# Shaping a nanobody interface on a DUF4430 domain

A protein surface that mixes aromatic rings, charged side chains and exposed backbone poses a chemical problem: a binder must cover the nonpolar parts without leaving polar groups stripped of water and unpaired. The target here, a DUF4430 domain-containing protein from *Eubacterium*, offers such a surface across its strands and loops. Everything said here about binding derives from computed structures and outcomes, with nothing measured.

Target sequence: MNKTNLRKLSICIITILMTFSLWGCGNSKSVKSEKATQKCTLYVTCINAINSNKLQDNIRKAQPKDGVIYETKEVKFTEGESCFDILERELKNEGILIESSITPATKSVYIEGINNLYEFDCGKQSGWMYTVNGDVPNVSCSEYKIKENDEIKFQYTCNLGEDIEKK

Starting nanobody: EVQLAESGGGLVEPGGSLRLSCAASGRTISGYTLGWGRQAPGKQRELVATIGIGGRTYYVDSVKGRFTISRDNAKNTVYLQMNSLKPEDTAVYYCNAAAFGTSGGNEESWGQGTQVTVSS

Co-folded model of the target and the binder:
Amino acid sequence: MNKTNLRKLSICIITILMTFSLWGCGNSKSVKSEKATQKCTLYVTCINAINSNKLQDNIRKAQPKDGVIYETKEVKFTEGESCFDILERELKNEGILIESSITPATKSVYIEGINNLYEFDCGKQSGWMYTVNGDVPNVSCSEYKIKENDEIKFQYTCNLGEDIEKK
Amino acid sequence: EVQLAESGGGLVEPGGSLRLSCAASGRTISGYTLGWGRQAPGKQRELVATIGIGGRTYYVDSVKGRFTISRDNAKNTVYLQMNSLKPEDTAVYYCNAAAFGTSGGNEESWGQGTQVTVSS
């Protein structure tokens, strides 16, 4: 109880600069959003495809030369959002297209392509994968609920995940 | 885990056709990338055709235009239609299922194989 109020006071330190002349007043506004903003990181890379001799040159030239489609940065999310929710939102904001399939009964998402790089573009074992904190989850990216400080990476593989960074 | 059982192999003359079937059990195939590999005598097994969850296909050059992979998720079955068969297509053919990518998991399964022999 008191720790939660102290954390909310810490978050309000910046806004306290505007209301500093009013400190000591007991008239606090306690109406707050139920969904607190939390933070994770997101990274999207196709470096394994760029480095592969199986990728056609015209596809390679259309990708970032360093393979970084979305650079690692903090992403704000609310409780209940999935890895796919933040991927879709953040990449849409950057004008980066995603193509996916959805299983109607489960609403599970399978990503076929990001930034016009598709499954099988780098050979028969190629496609998009994701990791959370270095682990490959057992659930779809649309089913994984993000936790505070999760490190989320979408990585293109050319060999069923042997070439991606993981634990 | 998914279990895979191939059928439809046999002896066929050059220029002939065969249709291979792979029945899956234990799991539904709808979340799997499916494929057919083959192993000729004295050679390593190689995937020759794959089909993704959304129906995208890939073929190695040696079978393009002659082989067609398909999936029937309702029957939990994957097929390989093999036309214009050549003696060099002689091999044991294996069904493959891989669960990886953004649908979760990192799993690969192979069936027991079915013999295809192309000979006069």

Residues are numbered sequentially along each chain, without an antibody numbering scheme. Replacements are always in the binder, and the residues they contact belong to the target. Each design is made from and compared with the working design, the best so far.

## 1. G101S

G101, in CDR3, grazes the target's W128, M129 and Y130. With serine there, the design scores below the starting nanobody. The serine only brushes M129, so it may sacrifice glycine's backbone freedom for little return.

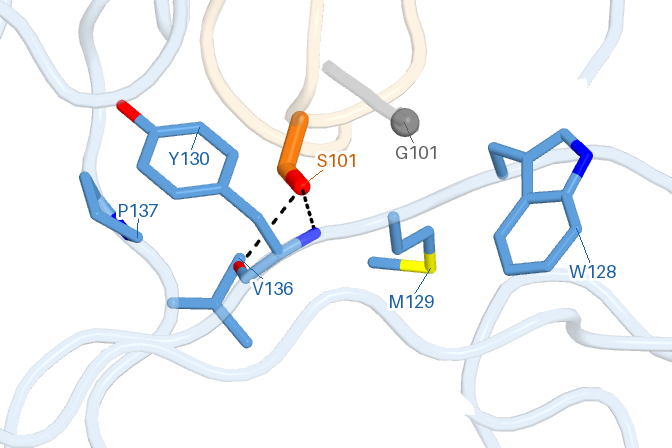
G101S near target W128, M129 and Y130, with the old side chain gray, the new one orange and target residues blue. In every panel, a dashed line is a polar contact in that particular model; a bond that most other predictions lack is treated as absent in the text.

## 2. R56N

R56, in CDR2, lies against target Y118, E119 and F120. Its replacement scores far below the working design, and no reliable pose emerges. Asparagine probably lacks both the reach to cover the rings and the charge to complement this acidic patch.

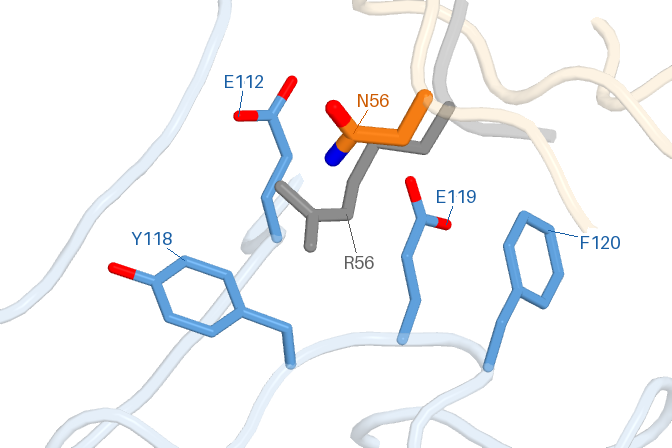
R56N with target E112, Y118, E119 and F120.

## 3. G101P

Proline replaces the glycine that skims target W128, M129 and Y130. The result scores below the working design. P101 rests on M129, but the binder's R56, F100 and T102 lose their packing with target F120, M129 and Y130, respectively. The rigid ring may displace its neighbours.

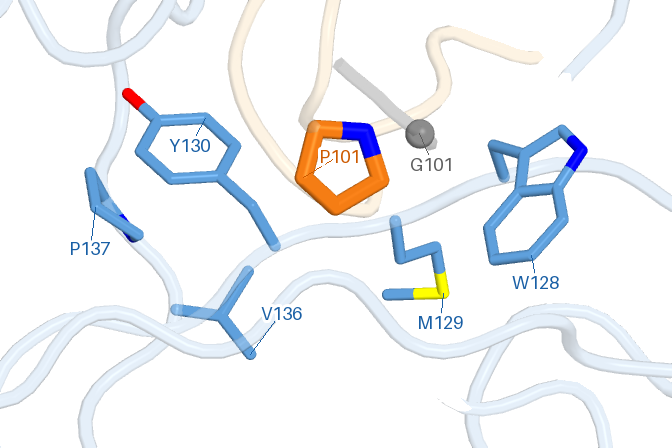
G101P beside target W128, M129 and Y130.

## 4. R56K, G101A, T102D and G105F

R56 covers target Y118 to F120, and G101 lightly meets W128 to Y130. T102 sits among I111, W128, M129, Y130, C141 and F154, hydrogen-bonding to the target backbone, as G105 does at P137.

The combination scores far below the working design and has no dependable pose. Burying aspartate in that largely nonpolar pocket is a plausible cost, although no replacement is isolated.

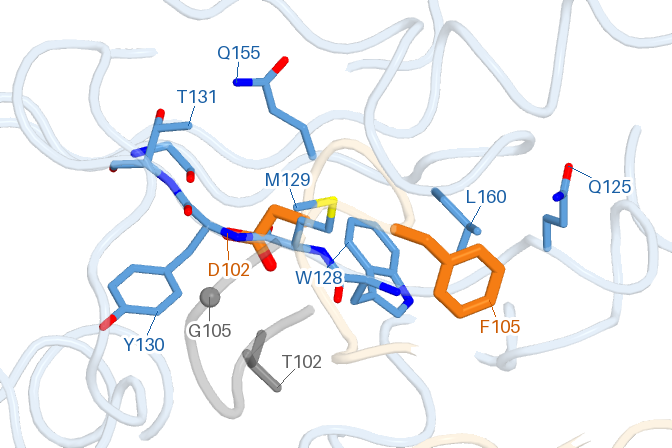
T102D and G105F laid onto the earlier pose, with target W128, M129 and Y130.

## 5. I53V, G54V, G101S and S103L

In CDR2, I53 contacts target Y110, while G54 barely reaches target S101 and E112. In CDR3, G101 grazes W128 to Y130, and S103 makes a backbone hydrogen bond with S140.

This design scores far above the starting nanobody and becomes the working design. All the new side chains meet Y110. V54 also contacts E112, and L103 reaches target T103 while keeping the S140 bond. Binder L47 and F100 gain contact with Q125, and N106 with M129.

Enclosing the tyrosine likely helps, but the credit cannot be divided. G101S, unfavorable alone, is either tolerated or useful in this company.

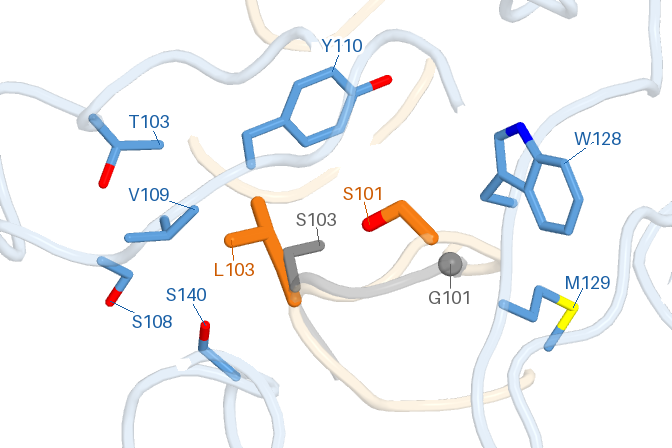
S103L and G101S with target T103, Y110 and S140.

## 6. T33E

T33, in CDR1, rests against target F120. Glutamate here scores far below the working design. It retains that contact but brings a negative charge close to target E119, and binder N106 loses M129. Repulsion between the carboxylates is the likely cause.

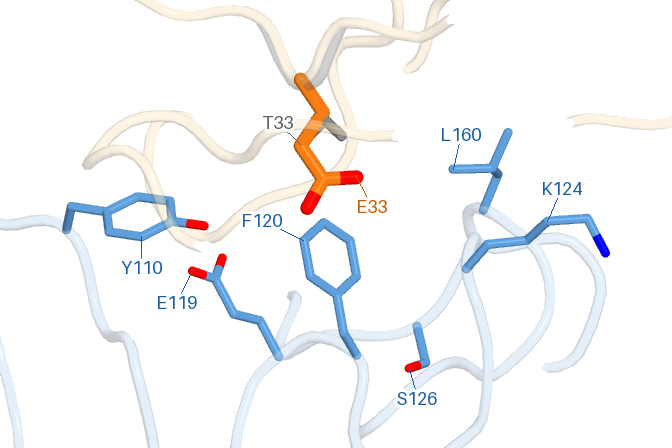
T33E near target E119 and F120.

## 7. L103F

Binder L103 packs against target T103 and Y110 and bonds to the backbone of S140. The phenylalanine design scores far below the working design, even though it keeps these contacts and adds target S108. The contacts do not explain this; the rigid ring may fit less comfortably than leucine.

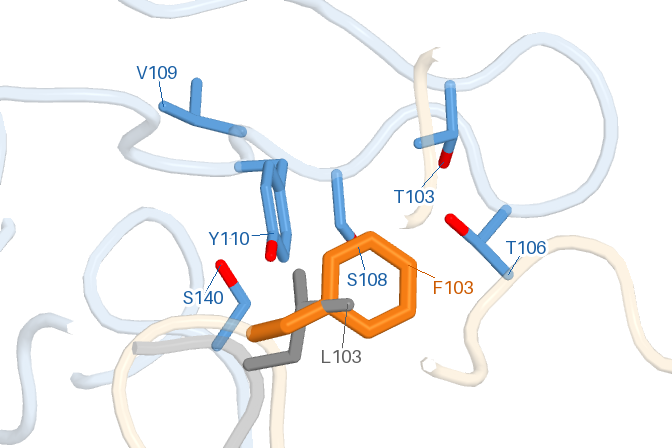
L103F with target T103, S108 and Y110.

## 8. T50W, V53Y, L103V and E108V

In CDR2, T50 contacts target F120 and K124, and V53 contacts Y110. In CDR3, L103 lies on target T103 and Y110, and E108 on L160. Together the replacements score far below the working design, leaving the pose uncertain. The large aromatics may crowd CDR2, but any of these changes could be responsible.

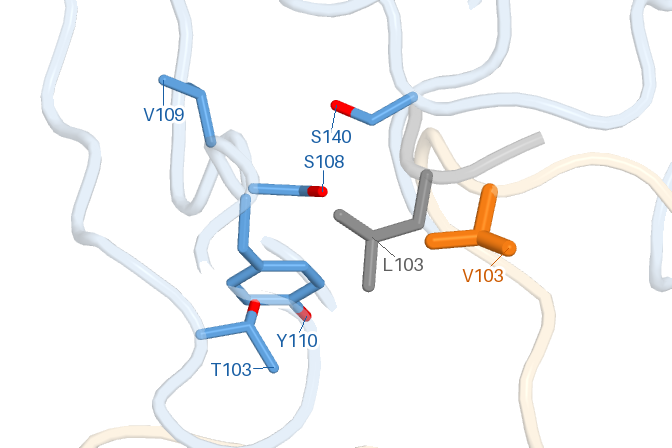
L103V with target T103, Y110 and S140.

## 9. T33I, T57L, F100E and S101A

T33 contacts target F120, which T57 in CDR2 only brushes. F100 spreads over Q125, S126, M129, T157 and L160, and binder S101 meets Y110. The design scores far below the working design, with no credible pose. Placing a charge against methionine and leucine is one suspect, though F100E is not tested alone.

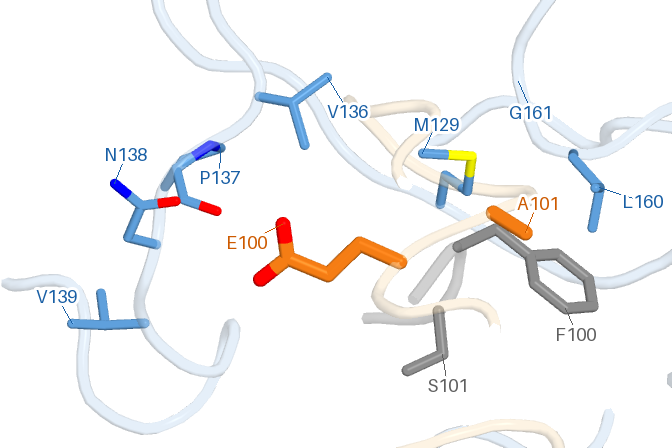
F100E and S101A laid onto the earlier pose, near target M129 and L160.

## 10. L103W

Tryptophan replaces the leucine that covers target T103 and Y110. It scores far below the working design and yields no trustworthy pose. Taken with phenylalanine, this suggests that the space beside Y110 is poorly shaped for a bulky ring.

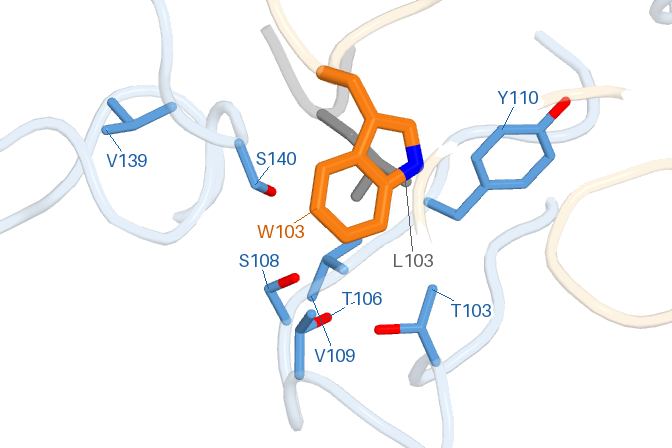
L103W beside target T103, S108 and Y110.

## 11. V54G, S101G, L103T and G104L

Binder V54, S101 and L103 all contact target Y110, with V54 also on E112 and L103 on target T103. G104 skims Y130 and the stretch from P137 to S140. The replacements score far below the working design.

Positions 54, 101 and 103 all lose Y110, although the S140 bond survives, and L104 merely grazes N138. Binder L47 loses Q125, A98 loses L160, and T102 loses its W128 bond. Uncovering Y110 probably matters, though the effects cannot be separated.

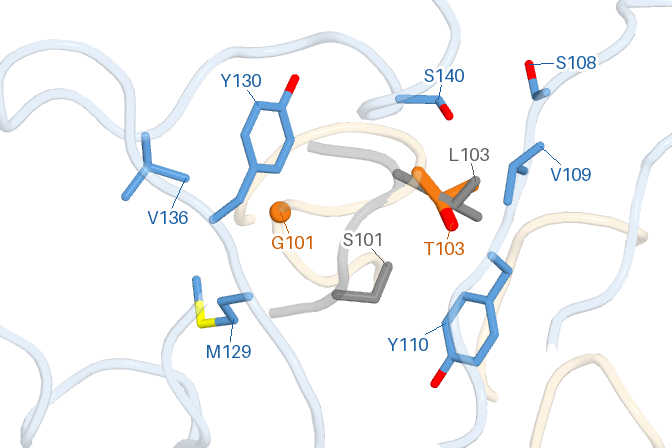
L103T and S101G with target Y110, M129 and S140.

## 12. T102S

T102 fills the pocket formed by target I111, W128, M129, Y130, C141 and F154. Serine scores above the working design and is carried forward.

S102 keeps the hydrogen bonds to the backbone of I111, W128 and C141, but packs only against I111. Binder E108 gains a hydrogen bond to Q125, while T50, A98 and F100 lose contact with F120, L160 and T157, respectively. The hydroxyl and backbone appear to do the essential work, and removing the methyl may let the loop settle.

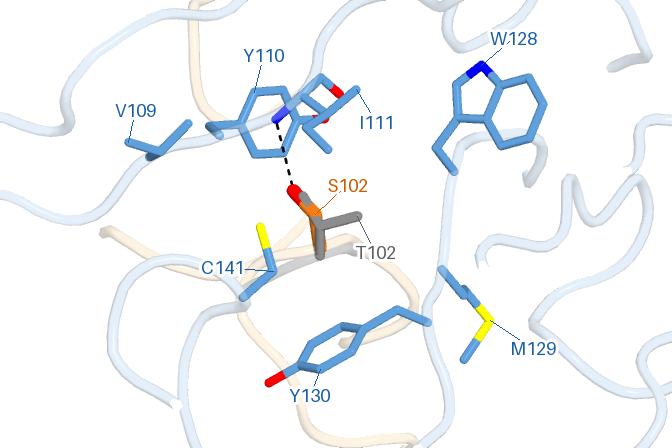
T102S among target I111, W128 and C141.

## 13. Y58G

Y58, in CDR2, lies across target F120, G123 and K124. Without its side chain, the design scores far below the working design and finds no reliable pose. Glycine presumably leaves this loop uncovered and makes the binder's own backbone more flexible.

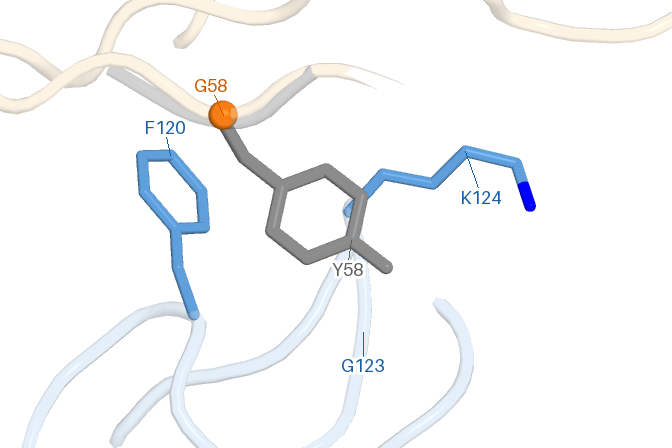
Y58G laid onto the earlier pose, with target F120, G123 and K124.

## 14. G52S

G52, in CDR2, makes only glancing contact with target E119 and F120. The serine design scores above the working design and takes its place. S52 hydrogen-bonds to E119 and packs against F120, while binder N96 gains a hydrogen bond to Q125. A small hydroxyl seems well suited to filling the gap and pairing with the carboxylate.

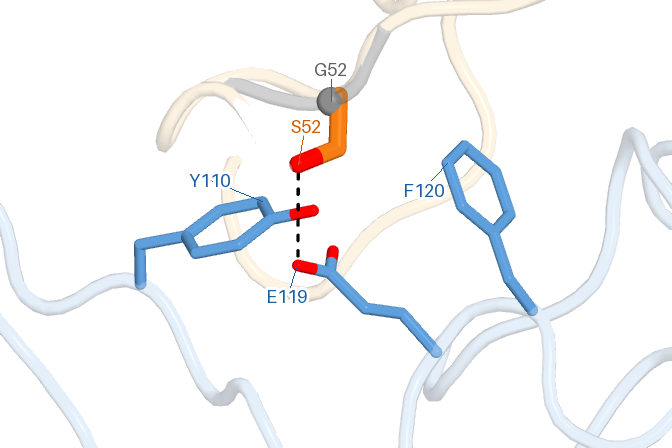
G52S beside target E119 and F120.

## 15. Y58H

Histidine replaces the tyrosine spanning target F120, G123 and K124, and scores below the working design. H58 retains F120 and K124 but loses G123. Binder V60 now touches K124, and the bond from N96 to Q125 disappears. The smaller ring apparently does part of tyrosine's job, consistent with the heavier penalty for glycine.

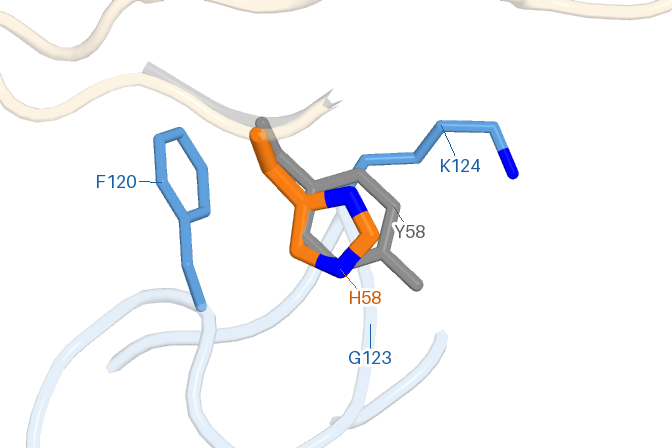
Y58H with target F120, G123 and K124.

## 16. N96F

N96, at the base of CDR3, hydrogen-bonds to target Q125. Phenylalanine scores far below the working design, and the pose becomes uncertain. Design 15 loses this bond at a smaller cost, so the ring's bulk probably contributes as well.

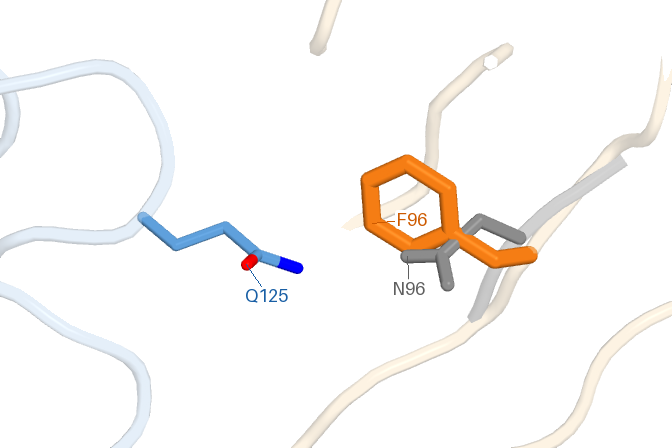
N96F laid onto the earlier pose, near target Q125.

## 17. F100V

F100 covers target Q125, S126, M129 and L160. With valine, the design scores below the working design. V100 keeps only M129 and L160. Binder A98 regains L160, but T50 loses its packing and hydrogen bond with K124, and N96 its bond to Q125. Valine seems suitably nonpolar but too short to span the patch.

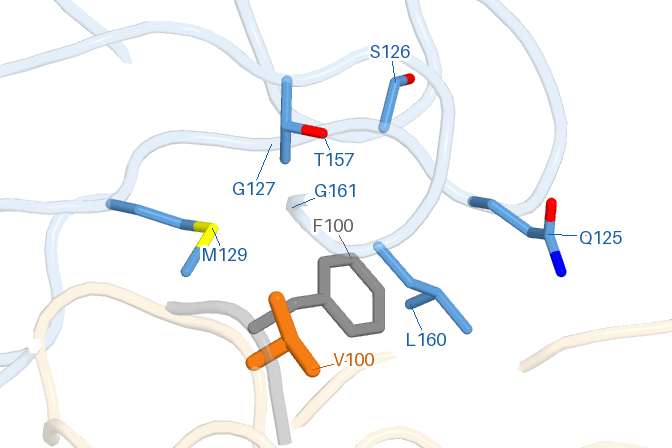
F100V with target Q125, S126, M129 and L160.

## 18. E107Q

E107, in CDR3, scarcely touches target L160. Its neutral counterpart scores far below the working design, without a dependable pose. So faint a contact cannot explain the result; an effect on loop conformation or overall charge is possible.

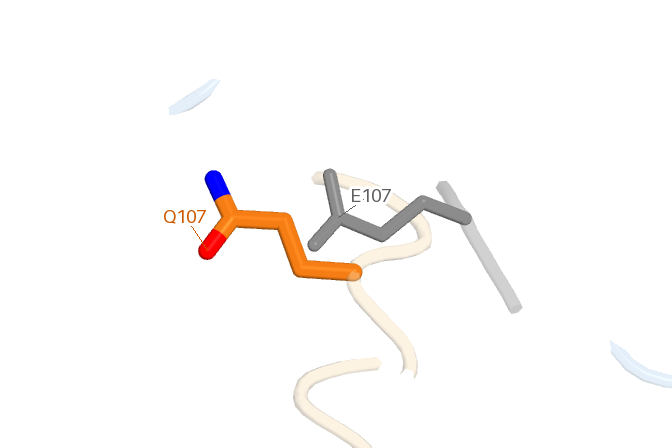
Close-up of E107Q, with no target residue near enough to be drawn.

## The resulting nanobody

Design 14 is the best overall. It carries G52S, I53V, G54V, G101S, T102S and S103L, scores far above the starting nanobody and has a confidently predicted interface.

Final sequence: EVQLAESGGGLVEPGGSLRLSCAASGRTISGYTLGWGRQAPGKQRELVATISVVGRTYYVDSVKGRFTISRDNAKNTVYLQMNSLKPEDTAVYYCNAAAFSSLGGNEESWGQGTQVTVSS

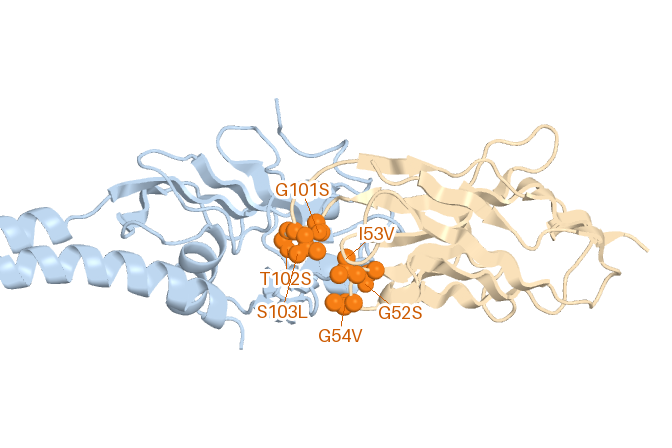
The final complex, with the target pale blue, the binder pale orange and side chains that differ from the start as orange spheres.

## What the target wants from a binder

Around target Y110, the predictions favor modest side chains acting together: valines at binder positions 53 and 54, serine at 101 and leucine at 103. CDR3 also pairs with the target backbone through positions 102, 103 and 105, with a small hydroxyl preferred at 102.

Near target E119 and F120, they favor serine at 52 and arginine at 56, which in the final model forms salt bridges with E112 and E119. Broad aromatic side chains suit position 58, over F120 to K124, and position 100, over Q125, S126, M129 and L160. Binder T50 and N96 supply hydrogen bonds to the K124 backbone and to Q125.

The predictions argue against a negative charge at 33, bulky rings at 96 or 103, proline at 101, and trimming R56, Y58 or F100. They also favor keeping E107, although its contacts do not reveal why.